Student: How does a binder grip a surface where greasy and aromatic side chains lie among lysines and arginines? That is the problem posed by this site on small ribosomal subunit protein bS6 from an Omnitrophica bacterium.

The target sequence is: MNNYEAIFIIKSDKEENIEKAINQITKNVTDNKGKVLKTEKWGNKRLAYPIKKHKEGAYIKLNFSLDPLQVVKLDKACKLISGILRALIIKK

The starting nanobody is: EVQLQASGGGLVQAGGSLRLSCAASRSLSDLLEMGWYRQAPGKQRELVASIDILDYTYYPDSVKGRFAISRDNAENTVYLQMNSLKPEDTAVYYCNTIPRHEPEFWGQGTQVTVSS

Modelled complex:
């Protein structure tokens, strides 16, 4: 089990869609036997250029623990979430 | 509050290079995005490079392949390497940032003049 940090940019057109994406991310972590340690919401921000035609996005930082062998699977699962504009996972 | 100090502008002949620096008053880890923009007289300000906290970079077609943005976390500084400069690159160059907890912030501009 290693500690990870991930930053997500989420479609911010409606707040319910932000919470839906956070819930899907959290479920993907627990489905892969990980544990969410902390969730930080950094709010809606202007993007310097459009991502998937969106000019704004909500930034979320997630701290979690996960078996290193499951990281690729988690990353792939999160890429299927339509509400996510961008994601990056960093080993702590 | 974030403070940005842009430097490195000057006069250069066409085909030359310049490196612009944008020093931030706090850790770059507190900044979601840093960008370089330029404005020529009578024109609207336009984005020429950006780098975000996820390390994604962006360049418009007008500068892609000639300009490169990078950062140095130890120096809290973002750089714009400008190569193969053309007279149409002449402008005032500005850096900006989007912090986590504050509105967007802009530094003062630095003049770049490319002579033929």
């Amino acid at each position: 089990m290693n500690n990870y940090e991930a930053i997500f940019i989420i479609k911010s057109d409606k707040e319910e869609n932000i919470e839906k994406a956070i819930n899907q991310i959290t479920k993907n972590v627990t489905d892969n036997k990980g544990k969410v340690l902390k969730t930080e919401k950094w709010g809606n921000k202007r993007l310097a250029y459009p991502i998937k035609k969106h000019k704004e996005g909500a930034y979320i930082k997630l701290n979690f623990s996960l078996d290193p062998l499951q990281v690729v699977k988690l990353d792939k699962a999160c890429k299927l979430i339509s509400g996510i504009l961008r994601a990056l996972i960093i080993k702590k | 509050e974030v403070q940005l100090q842009a430097s490195g502008g000057g006069l250069v002949q066409a085909g030359g290079s310049l490196r612009l620096s944008c020093a931030a008053s706090r850790s770059l880890s507190d900044l979601l995005e840093m960008g370089w923009y330029r404005q020529a007289p009578g024109k609207q300000r336009e984005l020429v490079a950006s780098i975000d906290i996820l390390d994604y970079t962006y360049y418009p077609d007008s500068v892609k392949g000639r300009f490169a943005i990078s950062r140095d976390n130890a120096e809290n500084t973002v750089y714009l390497q400008m190569n193969s400069l053309k007279p149409e690159d002449t402008a005032v160059y500005y850096c900006n940032t989007i912090p986590r907890h504050e509105p967007e912030f802009w530094g003062q501009g630095t003049q770049v003049t490319v002579s033929s």

Tutor: It has to cover the nonpolar patches while leaving polar groups with partners or water. All structures and binding outcomes here are computed predictions, not measurements. Numbering runs sequentially along each chain, with no antibody scheme. Every swap is made in the binder, and the parent sequence is the best design so far.

Student: Is L31F/R100P/H101F/E104D an upgrade over the starting sequence?

Tutor: No, it's a predicted downgrade. In CDR3, F101 gains packing against target K41 and W42, and D104 keeps the salt bridge to target R46, but P100 loses the backbone hydrogen bond to target K45. Binder position 31 has no stable contact either way. Proline, which lacks a backbone NH, is a suspect, though its effect isn't isolated.

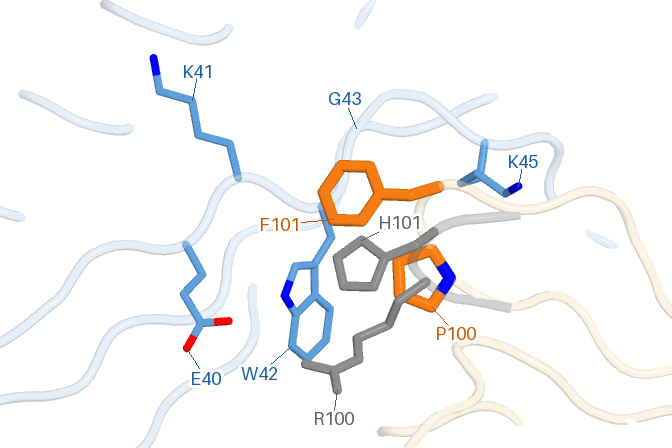
R100P/H101F is shown with old side chains in gray, new ones in orange, and target residues, including K41, W42 and K45, in blue. Here and below, any dashes link polar atoms that lie close in one sampled model; a bond that most other predictions lack is treated as absent in the text.

Student: Would you rate H101Y positive, negative or null for affinity?

Tutor: Null, most likely, by the prediction. Histidine only grazes target W42 and K45, while tyrosine rests on W42 and hydrogen bonds to it and target E40. Those extra contacts bring no clear gain.

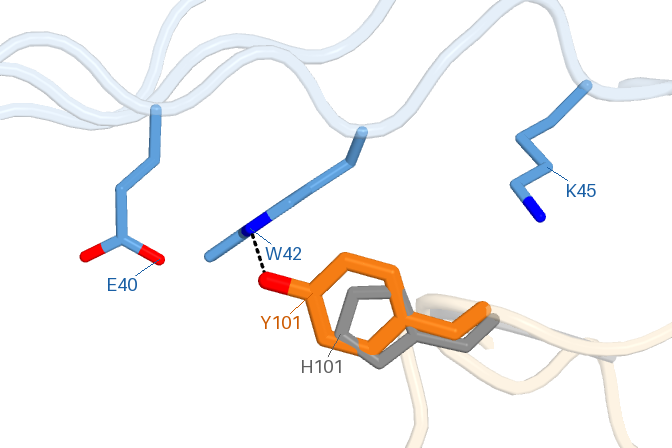
H101Y is shown with target E40, W42 and K45.

Student: True or false: the I53V variant and the parent sequence bind about equally.

Tutor: False; the variant is predicted to bind worse. This CDR2 isoleucine spans target I7 and W42, whereas valine reaches only I7, and binder L54 loses target A87. The extra carbon seems to help fill this nonpolar patch.

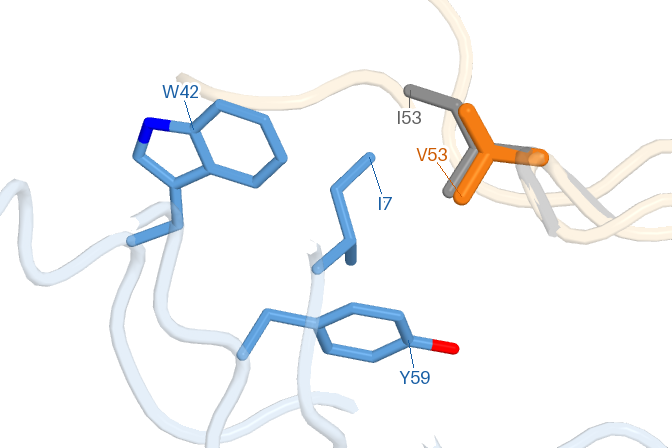
I53V is shown with target I7, W42 and Y59.

Student: Which way does Y58L shift affinity?

Tutor: Downward; predicted affinity drops sharply. The CDR2 tyrosine lies against Y49 in a target loop. The variant can't be placed reliably, so blaming lost ring-to-ring packing is an inference.

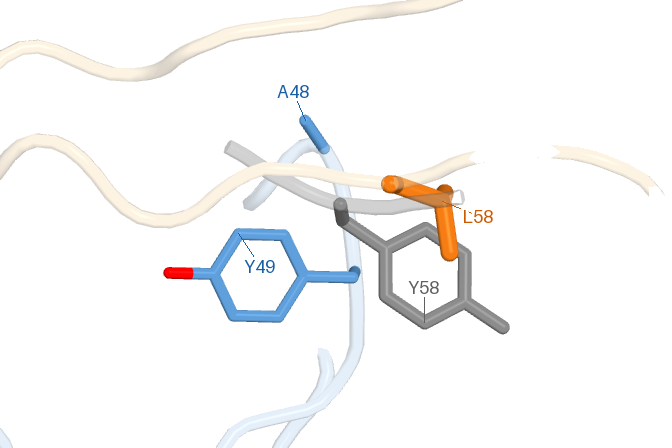
Y58L is shown with target A48 and Y49.

Student: Is L54G an upgrade?

Tutor: No, it's modelled as a downgrade. The CDR2 leucine nestles among target I7, R86, A87 and L88, while glycine holds no lasting contact. Binder E33 also loses target A48, and binder I53 loses target I7, suggesting that leucine anchors the wider interface.

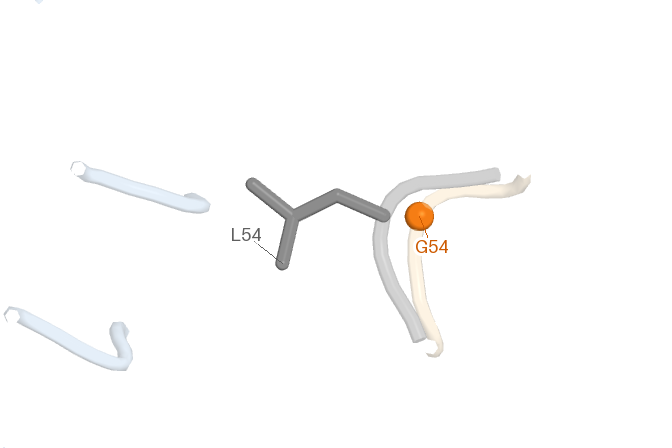
L54G is shown with the old binder laid onto the new pose.

Student: How do you rate N96D/R100I/E102V/E104D?

Tutor: Strongly negative, the prediction says. In the parent's CDR3, R100 engages target W42 and K45, E104 pairs with target R46, and N96 and E102 hardly reach the target. The variant has no dependable pose, so no single swap can be blamed.

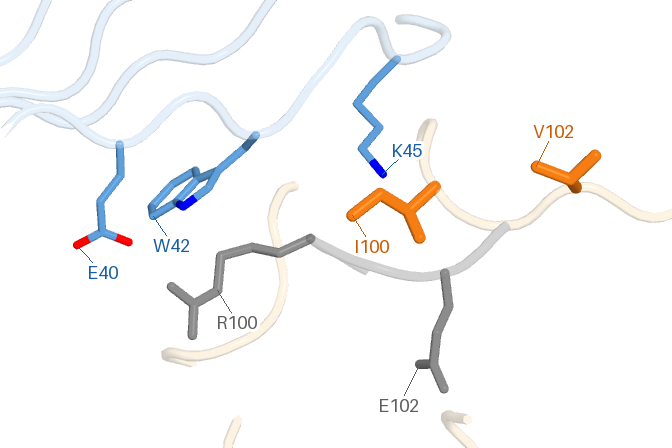
R100I/E102V is shown on the earlier design's pose, with target E40, W42 and K45.

Student: Suppose I claim that Y58M binds about as well as the parent sequence.

Tutor: False; it's expected to bind worse. Methionine still meets target Y49 and costs less than leucine does, but a flexible chain apparently can't match tyrosine's flat ring.

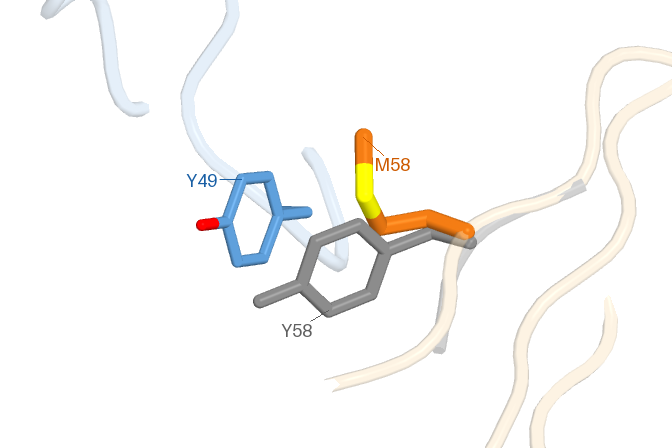
Y58M is shown with target Y49.

Student: In which direction does I98Q move affinity?

Tutor: Upward; predicted affinity rises, and this variant becomes the parent sequence. The CDR3 isoleucine leans on target K45 and R46. Glutamine keeps only K45, and binder P99 loses its backbone hydrogen bond to that residue, so the contacts don't explain the gain. Perhaps a polar amide suits these charged surroundings better.

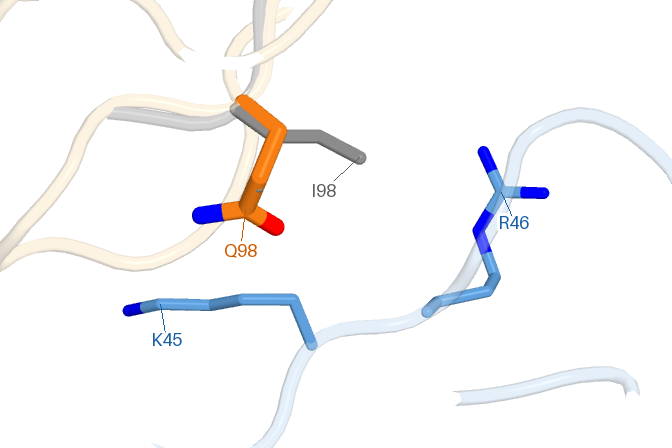
I98Q is shown with target K45 and R46.

Student: Is E33Q an upgrade on that?

Tutor: Yes, it's a predicted upgrade, and it joins I98Q in the parent sequence. The CDR1 glutamate sits against target A48 and hydrogen bonds to its backbone. Glutamine keeps both contacts and adds a bond to the backbone of target R46, plausibly because its amide can donate a hydrogen where a carboxylate can't.

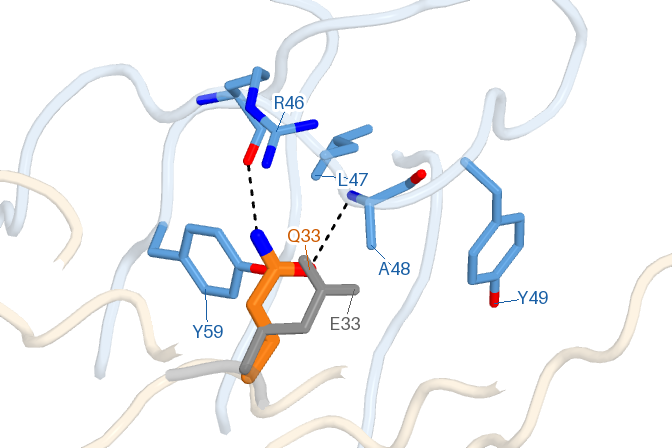
E33Q is shown with target R46, L47, A48, Y49 and Y59.

Student: Is L32I positive, negative or null?

Tutor: Most likely null, as modelled. Both isomers fit against target W42, K45 and Y59 from CDR1. Binder I53 picks up target W42, without evident benefit.

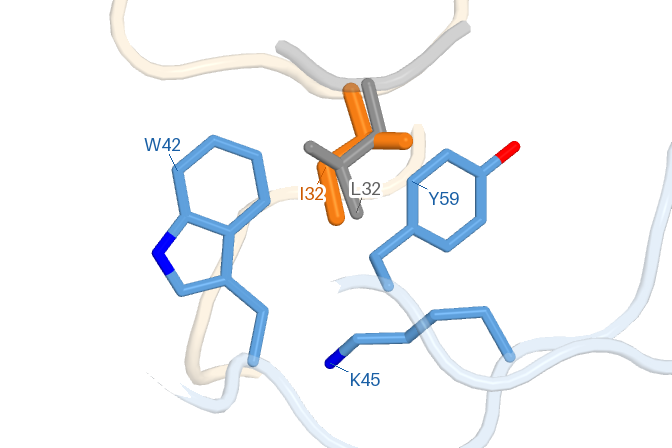
L32I is shown with target W42, K45 and Y59.

Student: True or false: L54I leaves binding about equal.

Tutor: False; computed binding is worse. In this parent, leucine contacts target I7, I9, R86, A87 and L88, while isoleucine merely skims R86, L88, I89 and I90. Contacts shift elsewhere too, and binder Q33 loses its bond to target A48. Branching nearer the backbone may spoil the fit.

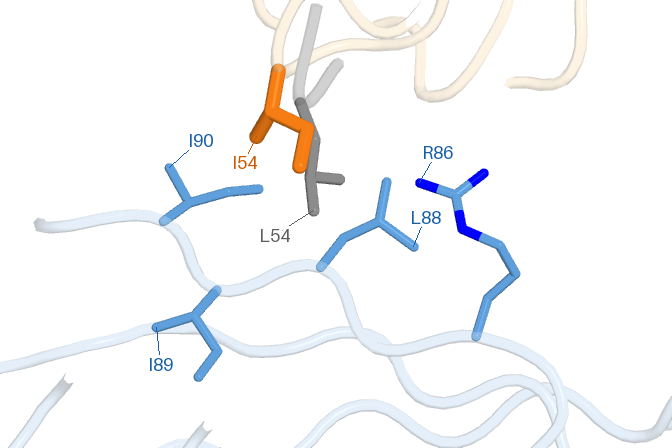
L54I is shown with target R86, L88, I89 and I90, the old binder laid onto the new pose.

Student: Where does Q33W/I53M/Q98E/E102D take affinity?

Tutor: Steeply downward, in the prediction. Binder W33 loses the hydrogen bond to target A48, M53 trades target I7 for W42 and Y59, E98 only brushes target K45 and R46, and D102 has no stable partner. Binder Y37 and D52 also lose their links to target R46 and R86, respectively. The damage can't be assigned to one swap.

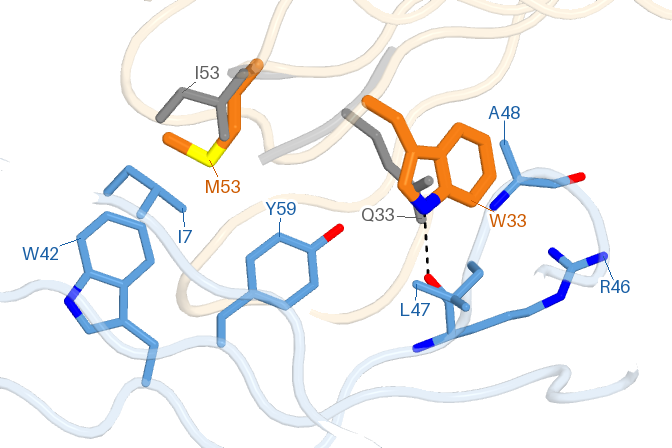
Q33W/I53M is shown with target I7, W42, R46, L47, A48 and Y59.

Student: Is H101Y an upgrade now that the parent sequence carries both glutamines?

Tutor: No, it's a predicted sideways move. Tyrosine again replaces histidine's glancing contacts with hydrogen bonds to target E40 and W42. These may only repay the cost of displacing water.

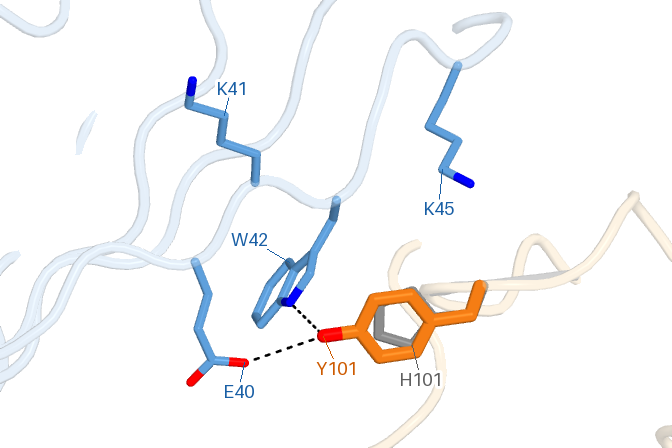
H101Y is shown with target E40, K41, W42 and K45.

Student: What's your rating for L31F?

Tutor: Null is the expectation. Neither side chain at this CDR1 position steadily touches the target, although binder L47 gains contact with target Y49.

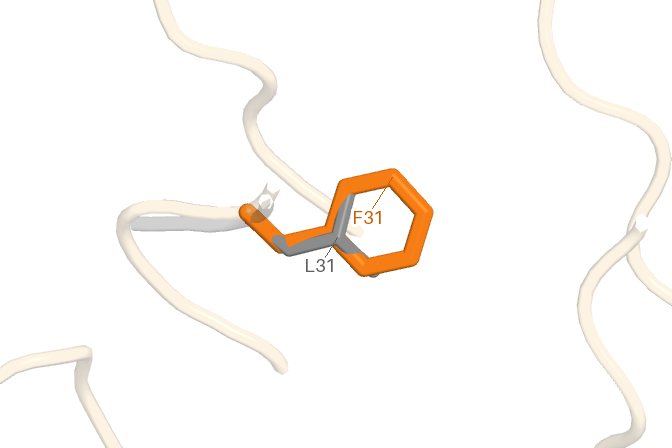
L31F is shown with no target residue near enough to draw.

Student: My claim is that Q33R/D52E/Y58G/R100H and the parent sequence bind about equally.

Tutor: False; the variant is predicted to bind far worse, and its placement is uncertain. The original residues supply bonds to the target backbone, a salt bridge to target R86, and packing against target Y49 and W42. Losing binder Y58 is a plausible contributor, given the earlier swaps there.

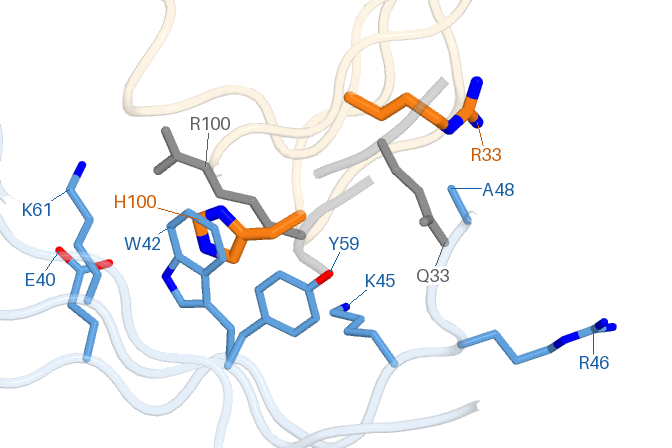
Q33R/R100H is shown with target residues including W42, K45, R46 and A48.

Student: Which way does L32Y push affinity?

Tutor: Downward; modelled affinity falls a long way. Tyrosine keeps leucine's partners and adds a hydrogen bond to the backbone of target R46. Other contacts appear too, but binder D52 loses its salt bridge to target R86, and binder L54 loses target R86 and A87. The larger ring may lever CDR2 out of place.

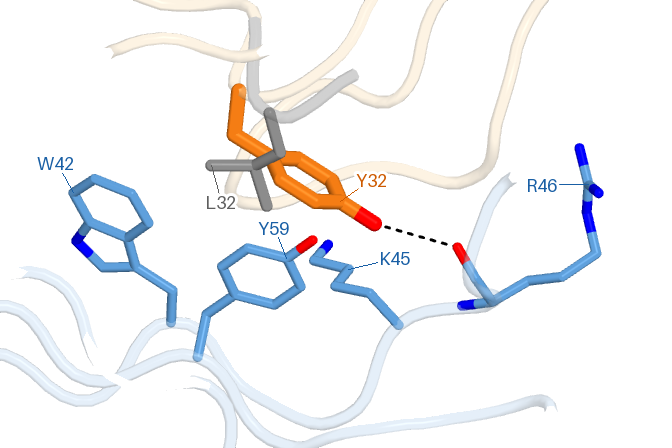
L32Y is shown with target W42, K45, R46 and Y59.

Student: Is L32I/D55N/T57I/H101Y an upgrade?

Tutor: Yes, it's a computed upgrade, and all four swaps enter the parent sequence. Binder I32 keeps leucine's contacts, Y101 bonds to target E40 and W42, and binder I53 gains W42, though the salt bridge to target R86 goes. In CDR2, N55 and I57 make no lasting contact, where T57 grazes target Y49. Since L32I and H101Y each look neutral alone, the gain could come from the CDR2 swaps or the combination.

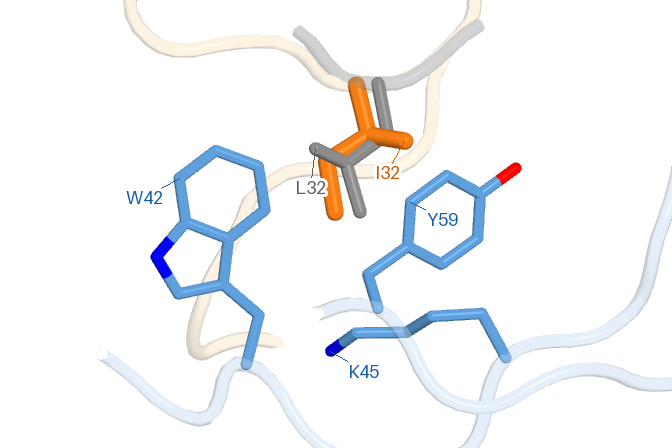
L32I is shown with target W42, K45 and Y59.

Student: How would you rate L54S?

Tutor: Negative, most likely, by the prediction. Of leucine's broad patch, small polar serine retains only target L88. Binder Q33 loses target A48 and binder Y101 loses target E40, and the restored salt bridge to target R86 apparently can't compensate.

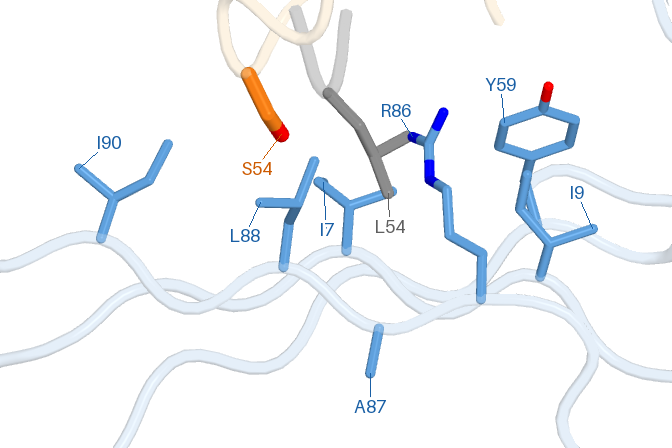
L54S is shown with target residues including I7, I9, R86, A87 and L88.

Student: True or false: on this parent sequence, Y58L binds about equally.

Tutor: False; it's predicted to bind far worse. Leucine does touch target Y49 here, as tyrosine does, which suggests that nonpolar contact alone is no substitute for the ring.

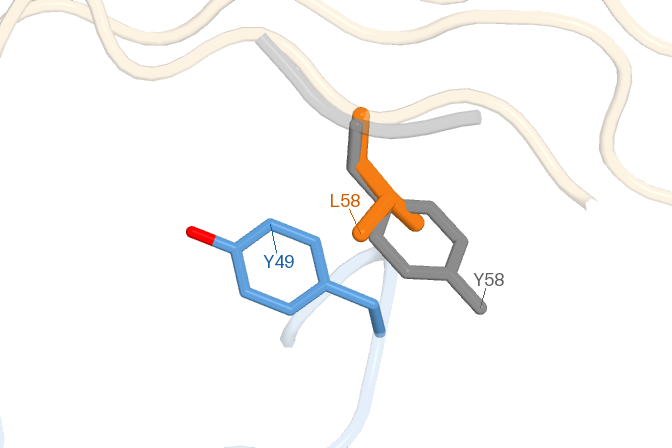
Y58L is shown with target Y49.

Student: Which design comes out best overall?

Tutor: The one carrying L32I/E33Q/D55N/T57I/I98Q/H101Y. It is predicted to bind far better than the start, with a confidently modelled interface.

Its sequence is: EVQLQASGGGLVQAGGSLRLSCAASRSLSDLIQMGWYRQAPGKQRELVASIDILNYIYYPDSVKGRFAISRDNAENTVYLQMNSLKPEDTAVYYCNTQPRYEPEFWGQGTQVTVSS

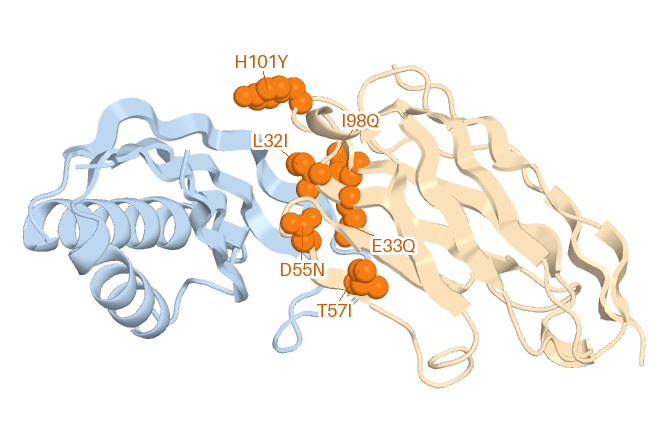
The whole final complex is shown with the target pale blue, the binder pale orange, and side chains that differ from the start as orange spheres.

Student: So what does this target want from a binder?

Tutor: The predictions favor a closely fitted CDR2: isoleucine at 53 across target I7 and W42, leucine at 54 on the patch around target I7 and L88, and tyrosine at 58 against target Y49. Despite the site's positive charge, they favor neutral glutamine at binder 33, facing the target backbone at A48, and at binder 98, beside target K45. Binder Y37 and E104 hold target R46, and binder R100 meets target W42 and K45, though none is tested alone. Binder 32 accepts leucine or isoleucine, and 101 histidine or tyrosine.

The predictions argue against shortening 53, shrinking or rebranching 54, removing the ring at 58, or putting tyrosine at 32, where an added hydrogen bond comes with lost CDR2 contacts.